Engineer: What are we starting from, and how does it sit?

The target is an AAA domain-containing protein: MKIIAVINHKGGTGKTTSTLNIGAGLARAKKRTLLIDIDPQSNLTEGLGFRDVKVSIYDSIKSDTPLPIENISEYLDIVPSSLDLLGAEIELVSRLGRETIVKRLLKAVDGKYDYVLIDCAPALGMLTVNALVAADTVLIPLEAEYFAYRGIDRLVSIISDVRTHYNENLTIGGVFITKINPRRVITEQITDSIKKYFSDKLFDTSIRVNVALIEAQLKGVDVFEYAPLSNGAVDYENLTEEILVKL

The starting design is a 65-residue minibinder: MTEFEALFEIFLETFEYNMQVVEYYLKHYKNGELLGAFLIFLGAFLKEMEEFIEDLIEVYKEENQ

This is the structural model for those sequences.
């Protein structure tokens, strides 16, 4: 079972869109895939059509009960989030074993999935630490903008601290560019600067700006179901293939 | 986007998140725990401010080398 944390503490990077559509891409490749929404804003949960969730990952974190798994399709399941996860950021501060809760909860599903994708909160708090302690590797989406890599040193630092103290095998699996617009004159300059910074950690596949990605999420479905011929569907299929080869 | 704007967006994102945590706590917890939660939030806010300033100083140093 490969556990992947999808993380960037900067908003608007396409983190949730990527978790949703990479998860769907893995499921289309017939990989048993579990999505975990650990963001209190619940954008992944809502983007897959789950509303008024009564039992979420918060209940499992709070009470050490089994993960509440909901079925999406034959190869795709989700653990939904709720706004109550904001309480976990405070409640976990004084709790023994607070960094390893999600890792323990995921042990109960070991061997049931080929891939687990964790959609992390946009902050580097205890929820994100739990995702990193549980993960085998990290994927970092970056928006196609100048200086998109600024601030990444803090994310690298917390990954290093987690590796040292809790999860010695944790790696950075890769970085990929989202919301690329090939028609902009400055696009090559932006992508070259990101490539220079990340070198061989940067995936070859980039995700283009595509309205179908937004529309699919509003309808509660993945882009392959909503618009299979769209640029977004092509790009996430290519990214999924690259993930299957490299991770 | 400038380097300042890129770094400032991260600061704003973290600040907004921490404010949501405080608002949740104020709605759901007893008075005795309120001071403790506020002090934890204040410590995290000051740490984020320090990191933001350090990042800006590093950018300034790079531009003047």
């Amino acid at each position: 079972m490969k556990i992947i944390a999808v993380i960037n503490h900067k908003g608007g990077t396409g983190k949730t869109t990527s978790t949703l559509n990479i998860g769907a891409g893995l499921a289309r490749a017939k990989k048993r895939t579990l999505l975990i929404d650990i963001d209190p804003q619940s954008n992944l949960t809502e983007g897959l059509g789950f509303r008024d969730v009564k039992v979420s990952i918060y209940d499992s974190i709070k009470s050490d009960t089994p993960l509440p798994i909901e079925n999406i399709s034959e190869y795709l399941d989700i653990v939904p989030s709720s706004l109550d996860l904001l309480g976990a950021e405070i409640e976990l501060v004084s709790r023994l074993g607070r960094e390893t809760i999600v890792k323990r909860l995921l042990k109960a599903v070991d061997g049931k999935y080929d891939y687990v994708l964790i959609d992390c909160a946009p902050a580097l708090g205890m929820l994100t630490v739990n995702a990193l302690v549980a993960a085998d590797t990290v994927l970092i989406p970056l928006e196609a903008e100048y200086f998109a890599y600024r601030g990444i040193d803090r994310l690298v630092s917390i990954i290093s601290d987690v590796r040292t103290h809790y999860n010695e095998n944790l790696t950075i699996g890769g970085v990929f560019i989202t919301k690329i617009n090939p028609r902009r004159v400055i696009t090559e300059q932006i992508t070259d600067s990101i490539k220079k910074y990340f070198s061989d950690k940067l995936f070859d596949t980039s995700i283009r700006v595509n309205v179908a990605l937004i529309e699919a999420q509003l309808k509660g479905v993945d882009v392959f179901e909503y618009a299979p011929l769209s640029n977004g569907a092509v790009d996430y299929e290519n990214l999924t293939e690259e993930i299957l080869v490299k991770l | 986007m400038t380097e300042f704007e890129a770094l400032f967006e991260i600061f704003l994102e973290t600040f907004e998140y921490n404010m949501q945590v405080v608002e949740y706590y104020l709605k759901h917890y007893k008075n005795g725990e309120l001071l403790g939660a506020f002090l934890i939030f204040l410590g995290a806010f000051l740490k984020e401010m320090e990191e933001f300033i350090e990042d800006l100083i590093e950018v300034y140093k790079e531009e003047n080398q």

Analyst: All structures and binding outcomes here are computed predictions, and none has been measured. The binder's first helix makes most of the contacts. Its Y17 nestles among target P40, L86, E89 and A121 to A123, while its E3 and E9 form salt bridges with target R150 and K10, respectively. The second helix brings glutamates to target R150 and R154.

Engineer: What comes of swapping E to D at position 9 and E to L at position 51?

Analyst: Predicted binding is essentially unchanged, so the start remains the running best. The shorter D9 loses its salt bridge to target K10, and L51, on the second helix, rests against target R154 without pairing charges. Neither bridge appears essential.

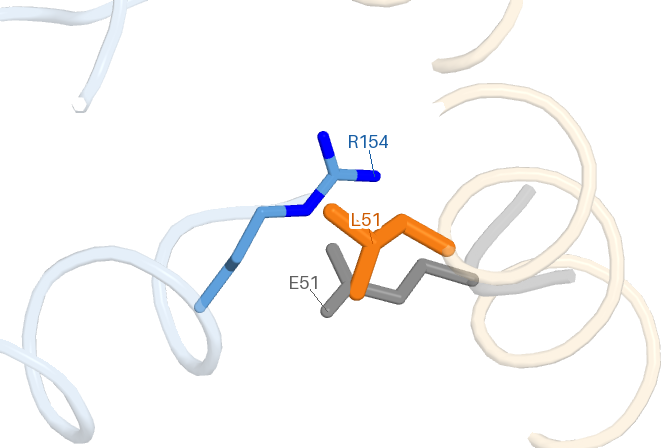
E to L at position 51, with the old side chain gray, the new one orange and target R154 blue. Only one of the repeated predictions is pictured each time, with dashes for its possible hydrogen bonds; the text follows the consensus of the predictions, so the two can differ.

Engineer: And Y to I at position 17?

Analyst: It ranks far lower and is dropped. The tyrosine fills a largely nonpolar patch and hydrogen-bonds to target E89. Isoleucine has neither the reach nor the hydroxyl, a likely cause, though the variant cannot be placed reliably.

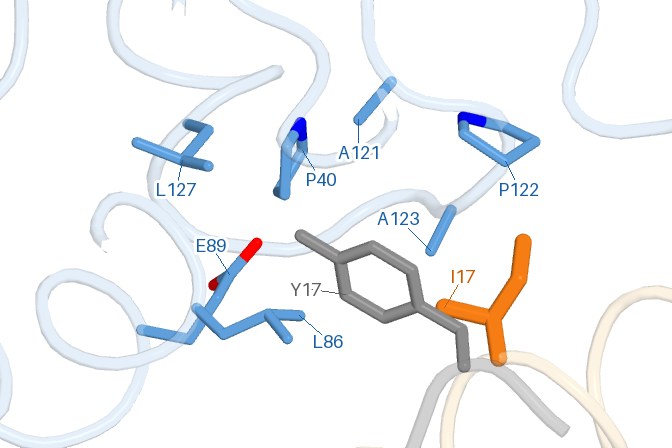
Y to I at position 17, overlaid on the earlier pose, with target P40, L86, E89 and A121 to A123.

Engineer: What about E to Q at position 51?

Analyst: It ranks about level and is not kept. Glutamine still lies against target R154 but forms no salt bridge, again suggesting that this charge is dispensable.

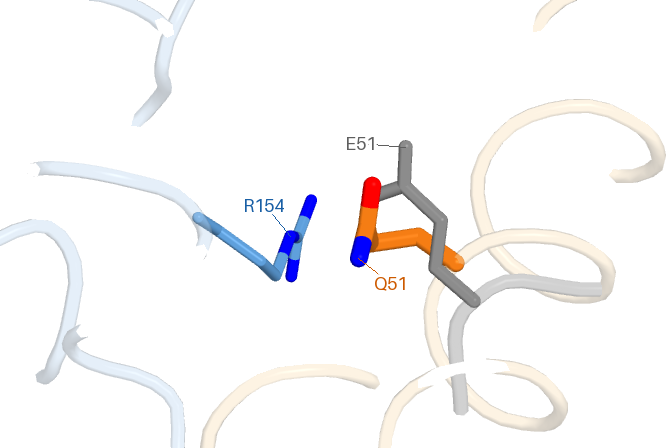
E to Q at position 51, beside target R154.

Engineer: How does E to D at position 13 fare?

Analyst: It is predicted to bind better and becomes the running best. On the first helix, glutamate simply leans on target G11, whereas aspartate hydrogen-bonds to that loop residue's backbone. The shorter side chain seems to put its carboxylate at a more suitable distance.

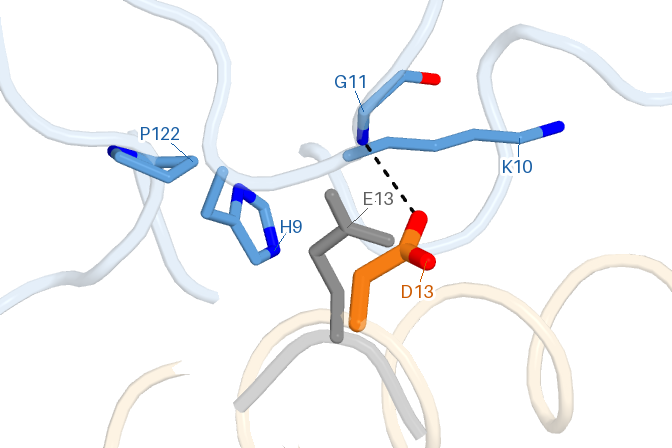
E to D at position 13, with target H9, K10, G11 and P122.

Engineer: With D13 in place, what does E to D at position 58 do?

Analyst: Predicted binding holds steady, and E58 stays. This second-helix glutamate sits near the like-charged target D153, while aspartate makes no lasting contact. Any repulsion relieved is apparently minor.

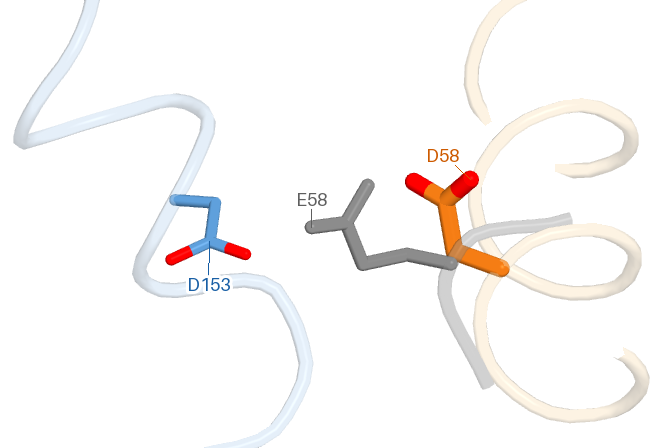
E to D at position 58, with target D153.

Engineer: Suppose we swap E to K at position 3 and A to L at position 6?

Analyst: Predicted binding is greatly reduced, so neither is kept. Lysine puts a positive charge where E3 pairs with target R150, and leucine adds bulk where A6 grazes target F147 and R150. Repulsion or crowding could be responsible, but there is no dependable pose to inspect.

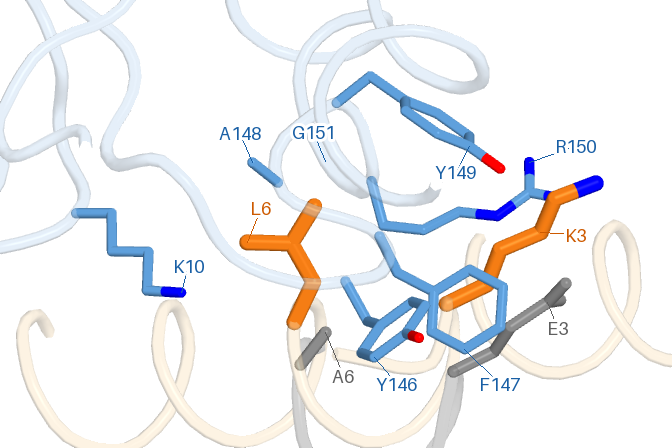
E to K at position 3 and A to L at position 6, overlaid on the earlier pose, with target F147 and R150.

Engineer: And E to S at position 50?

Analyst: The ranking hardly moves, and the swap is left behind. Neither side chain at this second-helix site steadily touches the target. Binder E48 loses its salt bridge to target R154 at no evident cost.

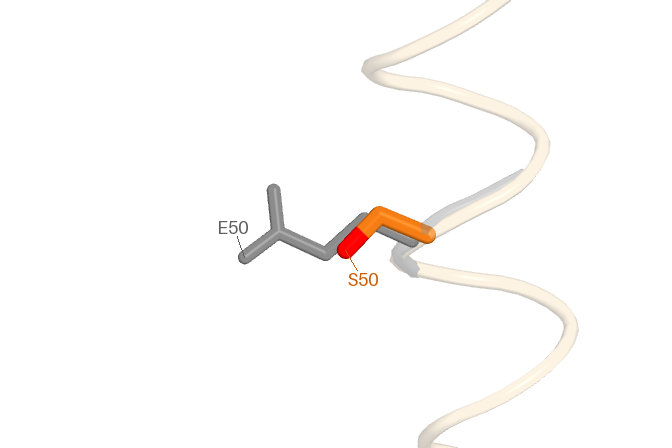
E to S at position 50, with no target residue near enough to draw.

Engineer: What about M to L at position 1 with Q to T at position 20?

Analyst: The pair is predicted to bind worse and is discarded. Either residue at the binder's tip only brushes target Y146 and F147. On the first helix, T20 still meets target L86 but loses glutamine's hydrogen bond to target Q41. That loss is the likelier cause, although the trial does not isolate it.

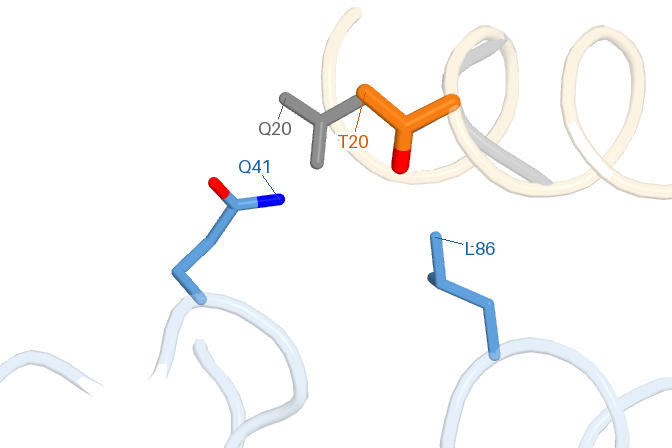
Q to T at position 20, with target Q41 and L86.

Engineer: How about Y to W at position 17 and Q to I at position 20?

Analyst: That design ranks lower, so the running best stands. The hydrogen bonds to target E89 and Q41 disappear, and the binder shifts, with both new side chains touching target L83. Binder D13 also loses its bond to target G11. Hydrophobic bulk here seems a poor substitute for well-placed polar groups.

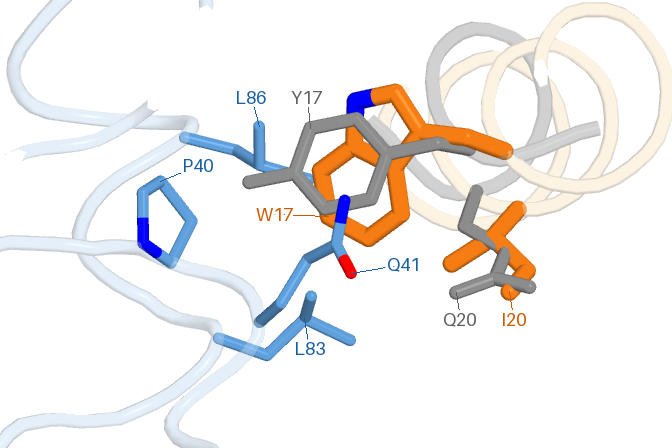
Y to W at position 17 and Q to I at position 20, the old binder overlaid on the new pose, with target P40, Q41, L83 and L86.

Engineer: What follows from E to Y at position 3 and T to D at position 14?

Analyst: It is predicted to bind far worse, and both swaps are dropped. Tyrosine removes the charge that pairs with target R150, while aspartate adds one where T14 rests on target H9. Either could hurt, and the modelled placement is too uncertain to say which.

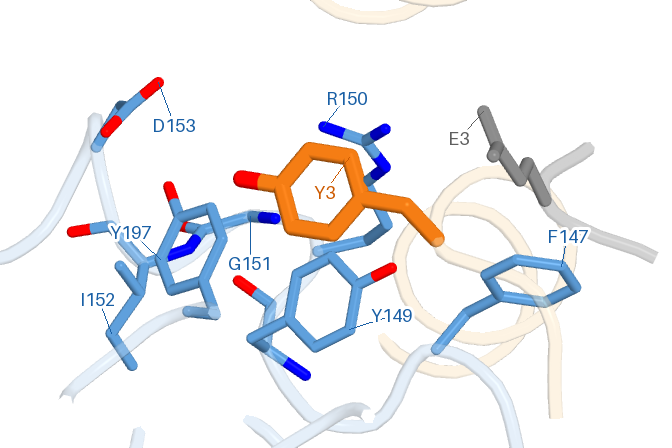
E to Y at position 3, overlaid on the earlier pose, with target F147, R150 and D153.

Engineer: And A to L at position 44 with F to M at position 52?

Analyst: Predicted binding is greatly improved, making this the running best. Both sit on the second helix. F52 only skims target R154, whereas flexible methionine settles against it. Position 44 has no steady target contact either way, so leucine might act through the binder's own packing.

Elsewhere, binder E3, F38 and I40 gain packing against target R150, I90 and V93, respectively, while binder V59 and E62 let go of R150. The helices may be seating better, but neither swap can take the credit alone.

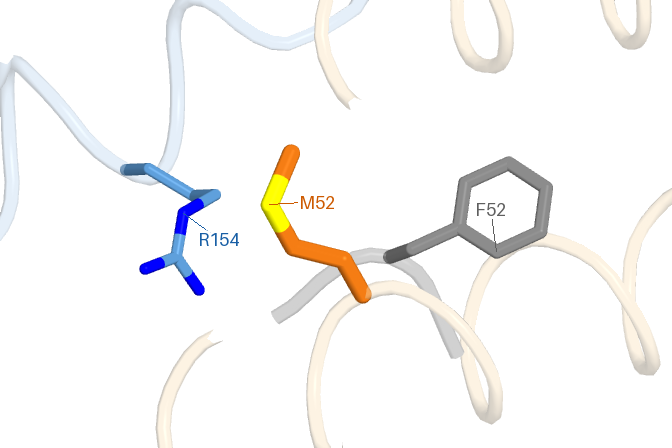
F to M at position 52, beside target R154.

Engineer: Carrying D13, L44 and M52, what about E to L at position 3 and V to W at position 21?

Analyst: This ranks far lower and is rejected. Leucine cannot form a salt bridge with target R150, and tryptophan may be too large for valine's place against target E89 and I90. Both explanations are tentative, as no convincing bound arrangement emerges.

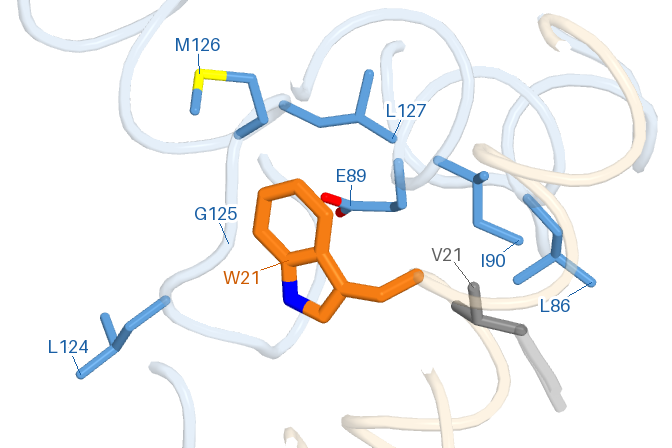
V to W at position 21, overlaid on the earlier pose, with target L86, E89 and I90.

Engineer: What do Y to F at position 29 and L to F at position 46 give?

Analyst: Predicted binding is about the same, so neither is adopted. In the binder's loop, F29 loses tyrosine's hydrogen bond to target E91 but lies against it and G87. Position 46, on the second helix, stays out of the interface.

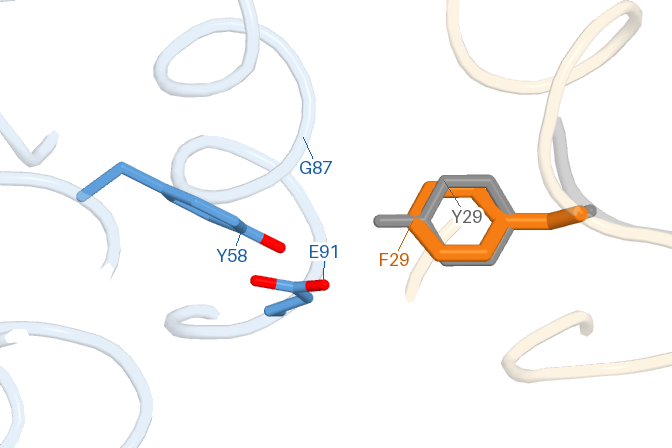
Y to F at position 29, with target Y58, G87 and E91.

Engineer: And T to S at position 2 with Y to S at position 29?

Analyst: The design ranks alongside the running best, which stays. Position 2 hardly reaches target F147 either way. S29 gives up both packing and hydrogen bonding with target E91, suggesting that this loop contact contributes little.

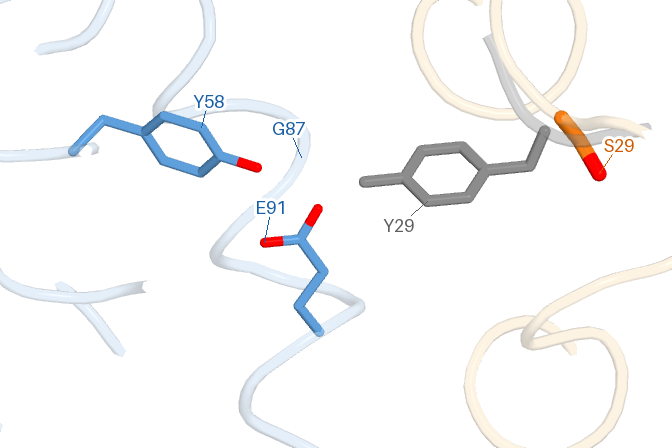
Y to S at position 29, with target Y58, G87 and E91.

Engineer: How do E to T at position 3 and Y to V at position 24 fare?

Analyst: Predicted binding is sharply reduced, and the pair is set aside. Threonine lacks the charge for target R150. Valine cannot reproduce the way Y24, on the first helix, hydrogen-bonds to target D84 and covers L86 and G87. Either loss may explain why the binder finds no clear placement.

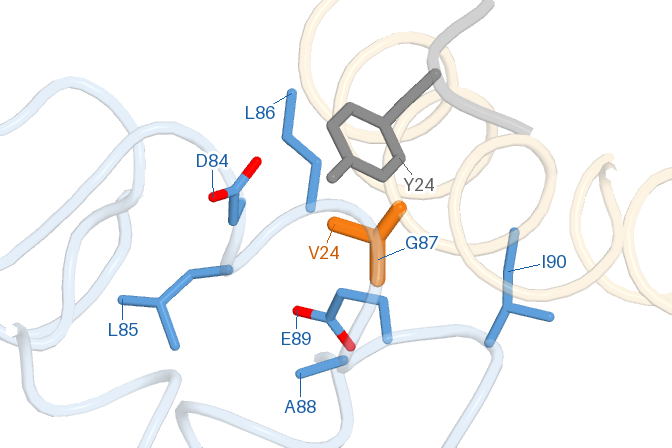
Y to V at position 24, overlaid on the earlier pose, with target D84, L86 and G87.

Engineer: What about N to K at position 31?

Analyst: It makes no appreciable difference to the ranking, and N31 stays. Neither residue at this loop position holds a target contact, so the added charge appears to find no partner.

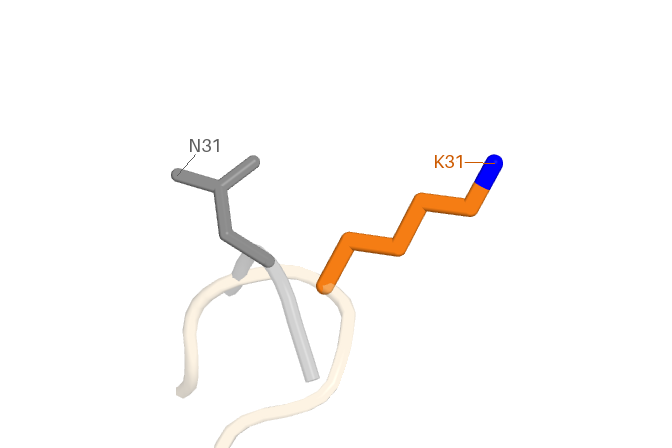
N to K at position 31, with no target residue near enough to draw.

Engineer: And Y to L at position 17 with Y to R at position 24?

Analyst: The variant is predicted to bind far worse and is not kept. It removes both rings flanking target L86, along with the hydroxyls that bond to target E89 and D84. Its pose is unreliable, but the result fits the earlier trials replacing these tyrosines.

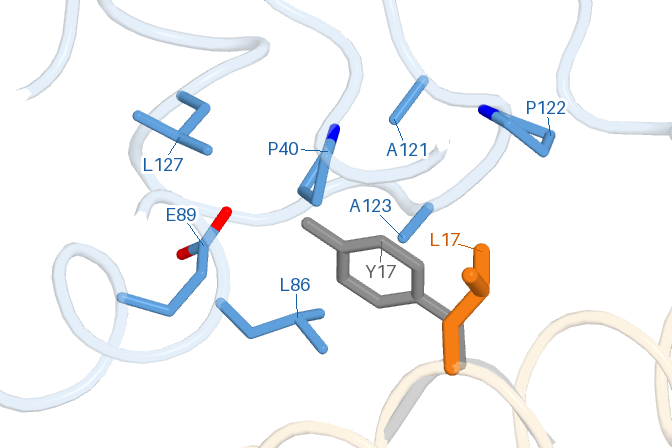
Y to L at position 17, with target P40, L86, E89 and A121 to A123.

Engineer: What does L to H at position 34 do?

Analyst: Predicted binding is effectively unchanged, so L34 stays. This loop leucine lightly touches target I90 and E91. Histidine sits more closely against E91, to no evident benefit.

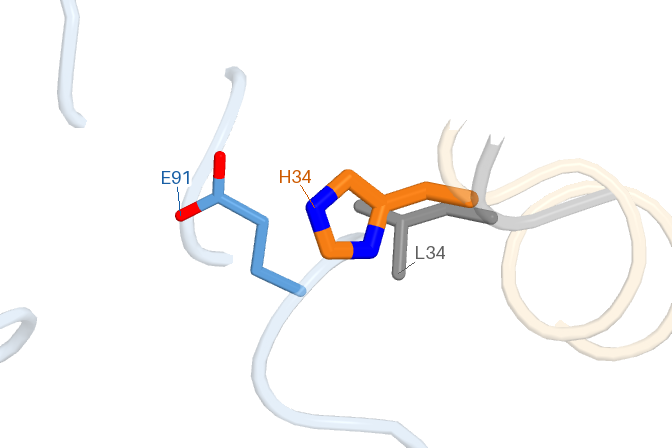
L to H at position 34, beside target E91.

Engineer: Which design is best overall, and what does this target want?

Analyst: The best carries E to D at position 13, A to L at position 44 and F to M at position 52. It ranks far higher than the start, with a confidently predicted interface.

Its sequence is: MTEFEALFEIFLDTFEYNMQVVEYYLKHYKNGELLGAFLIFLGLFLKEMEEMIEDLIEVYKEENQ

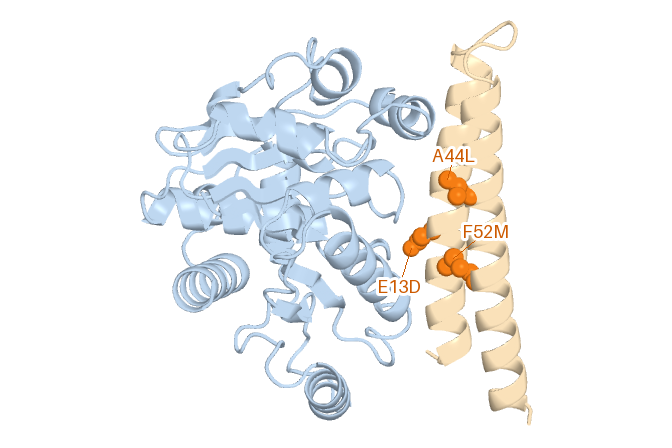
The final complex, with the target pale blue, the binder pale orange and side chains that differ from the start as orange spheres.

The predictions favor a first helix with tyrosine at 17, filling the patch around target P40 and L86 while bonding to E89, and aspartate at 13 for the backbone of target G11. They also favor keeping acidic E3 for target R150, polar Q20 for target Q41, compact V21 against target I90 and aromatic Y24 at target D84, though that evidence comes from paired swaps. On the second helix, they prefer hydrophobic L44 and M52 together, with methionine against target R154.

The changes to avoid, on these predictions, are replacing Y17 and, less certainly, removing the charge at 3, losing the hydrogen bonds at 20 or 24, or enlarging 21. The swaps tried at binder positions 9, 50, 51 and 58 and in the connecting loop make little predicted difference.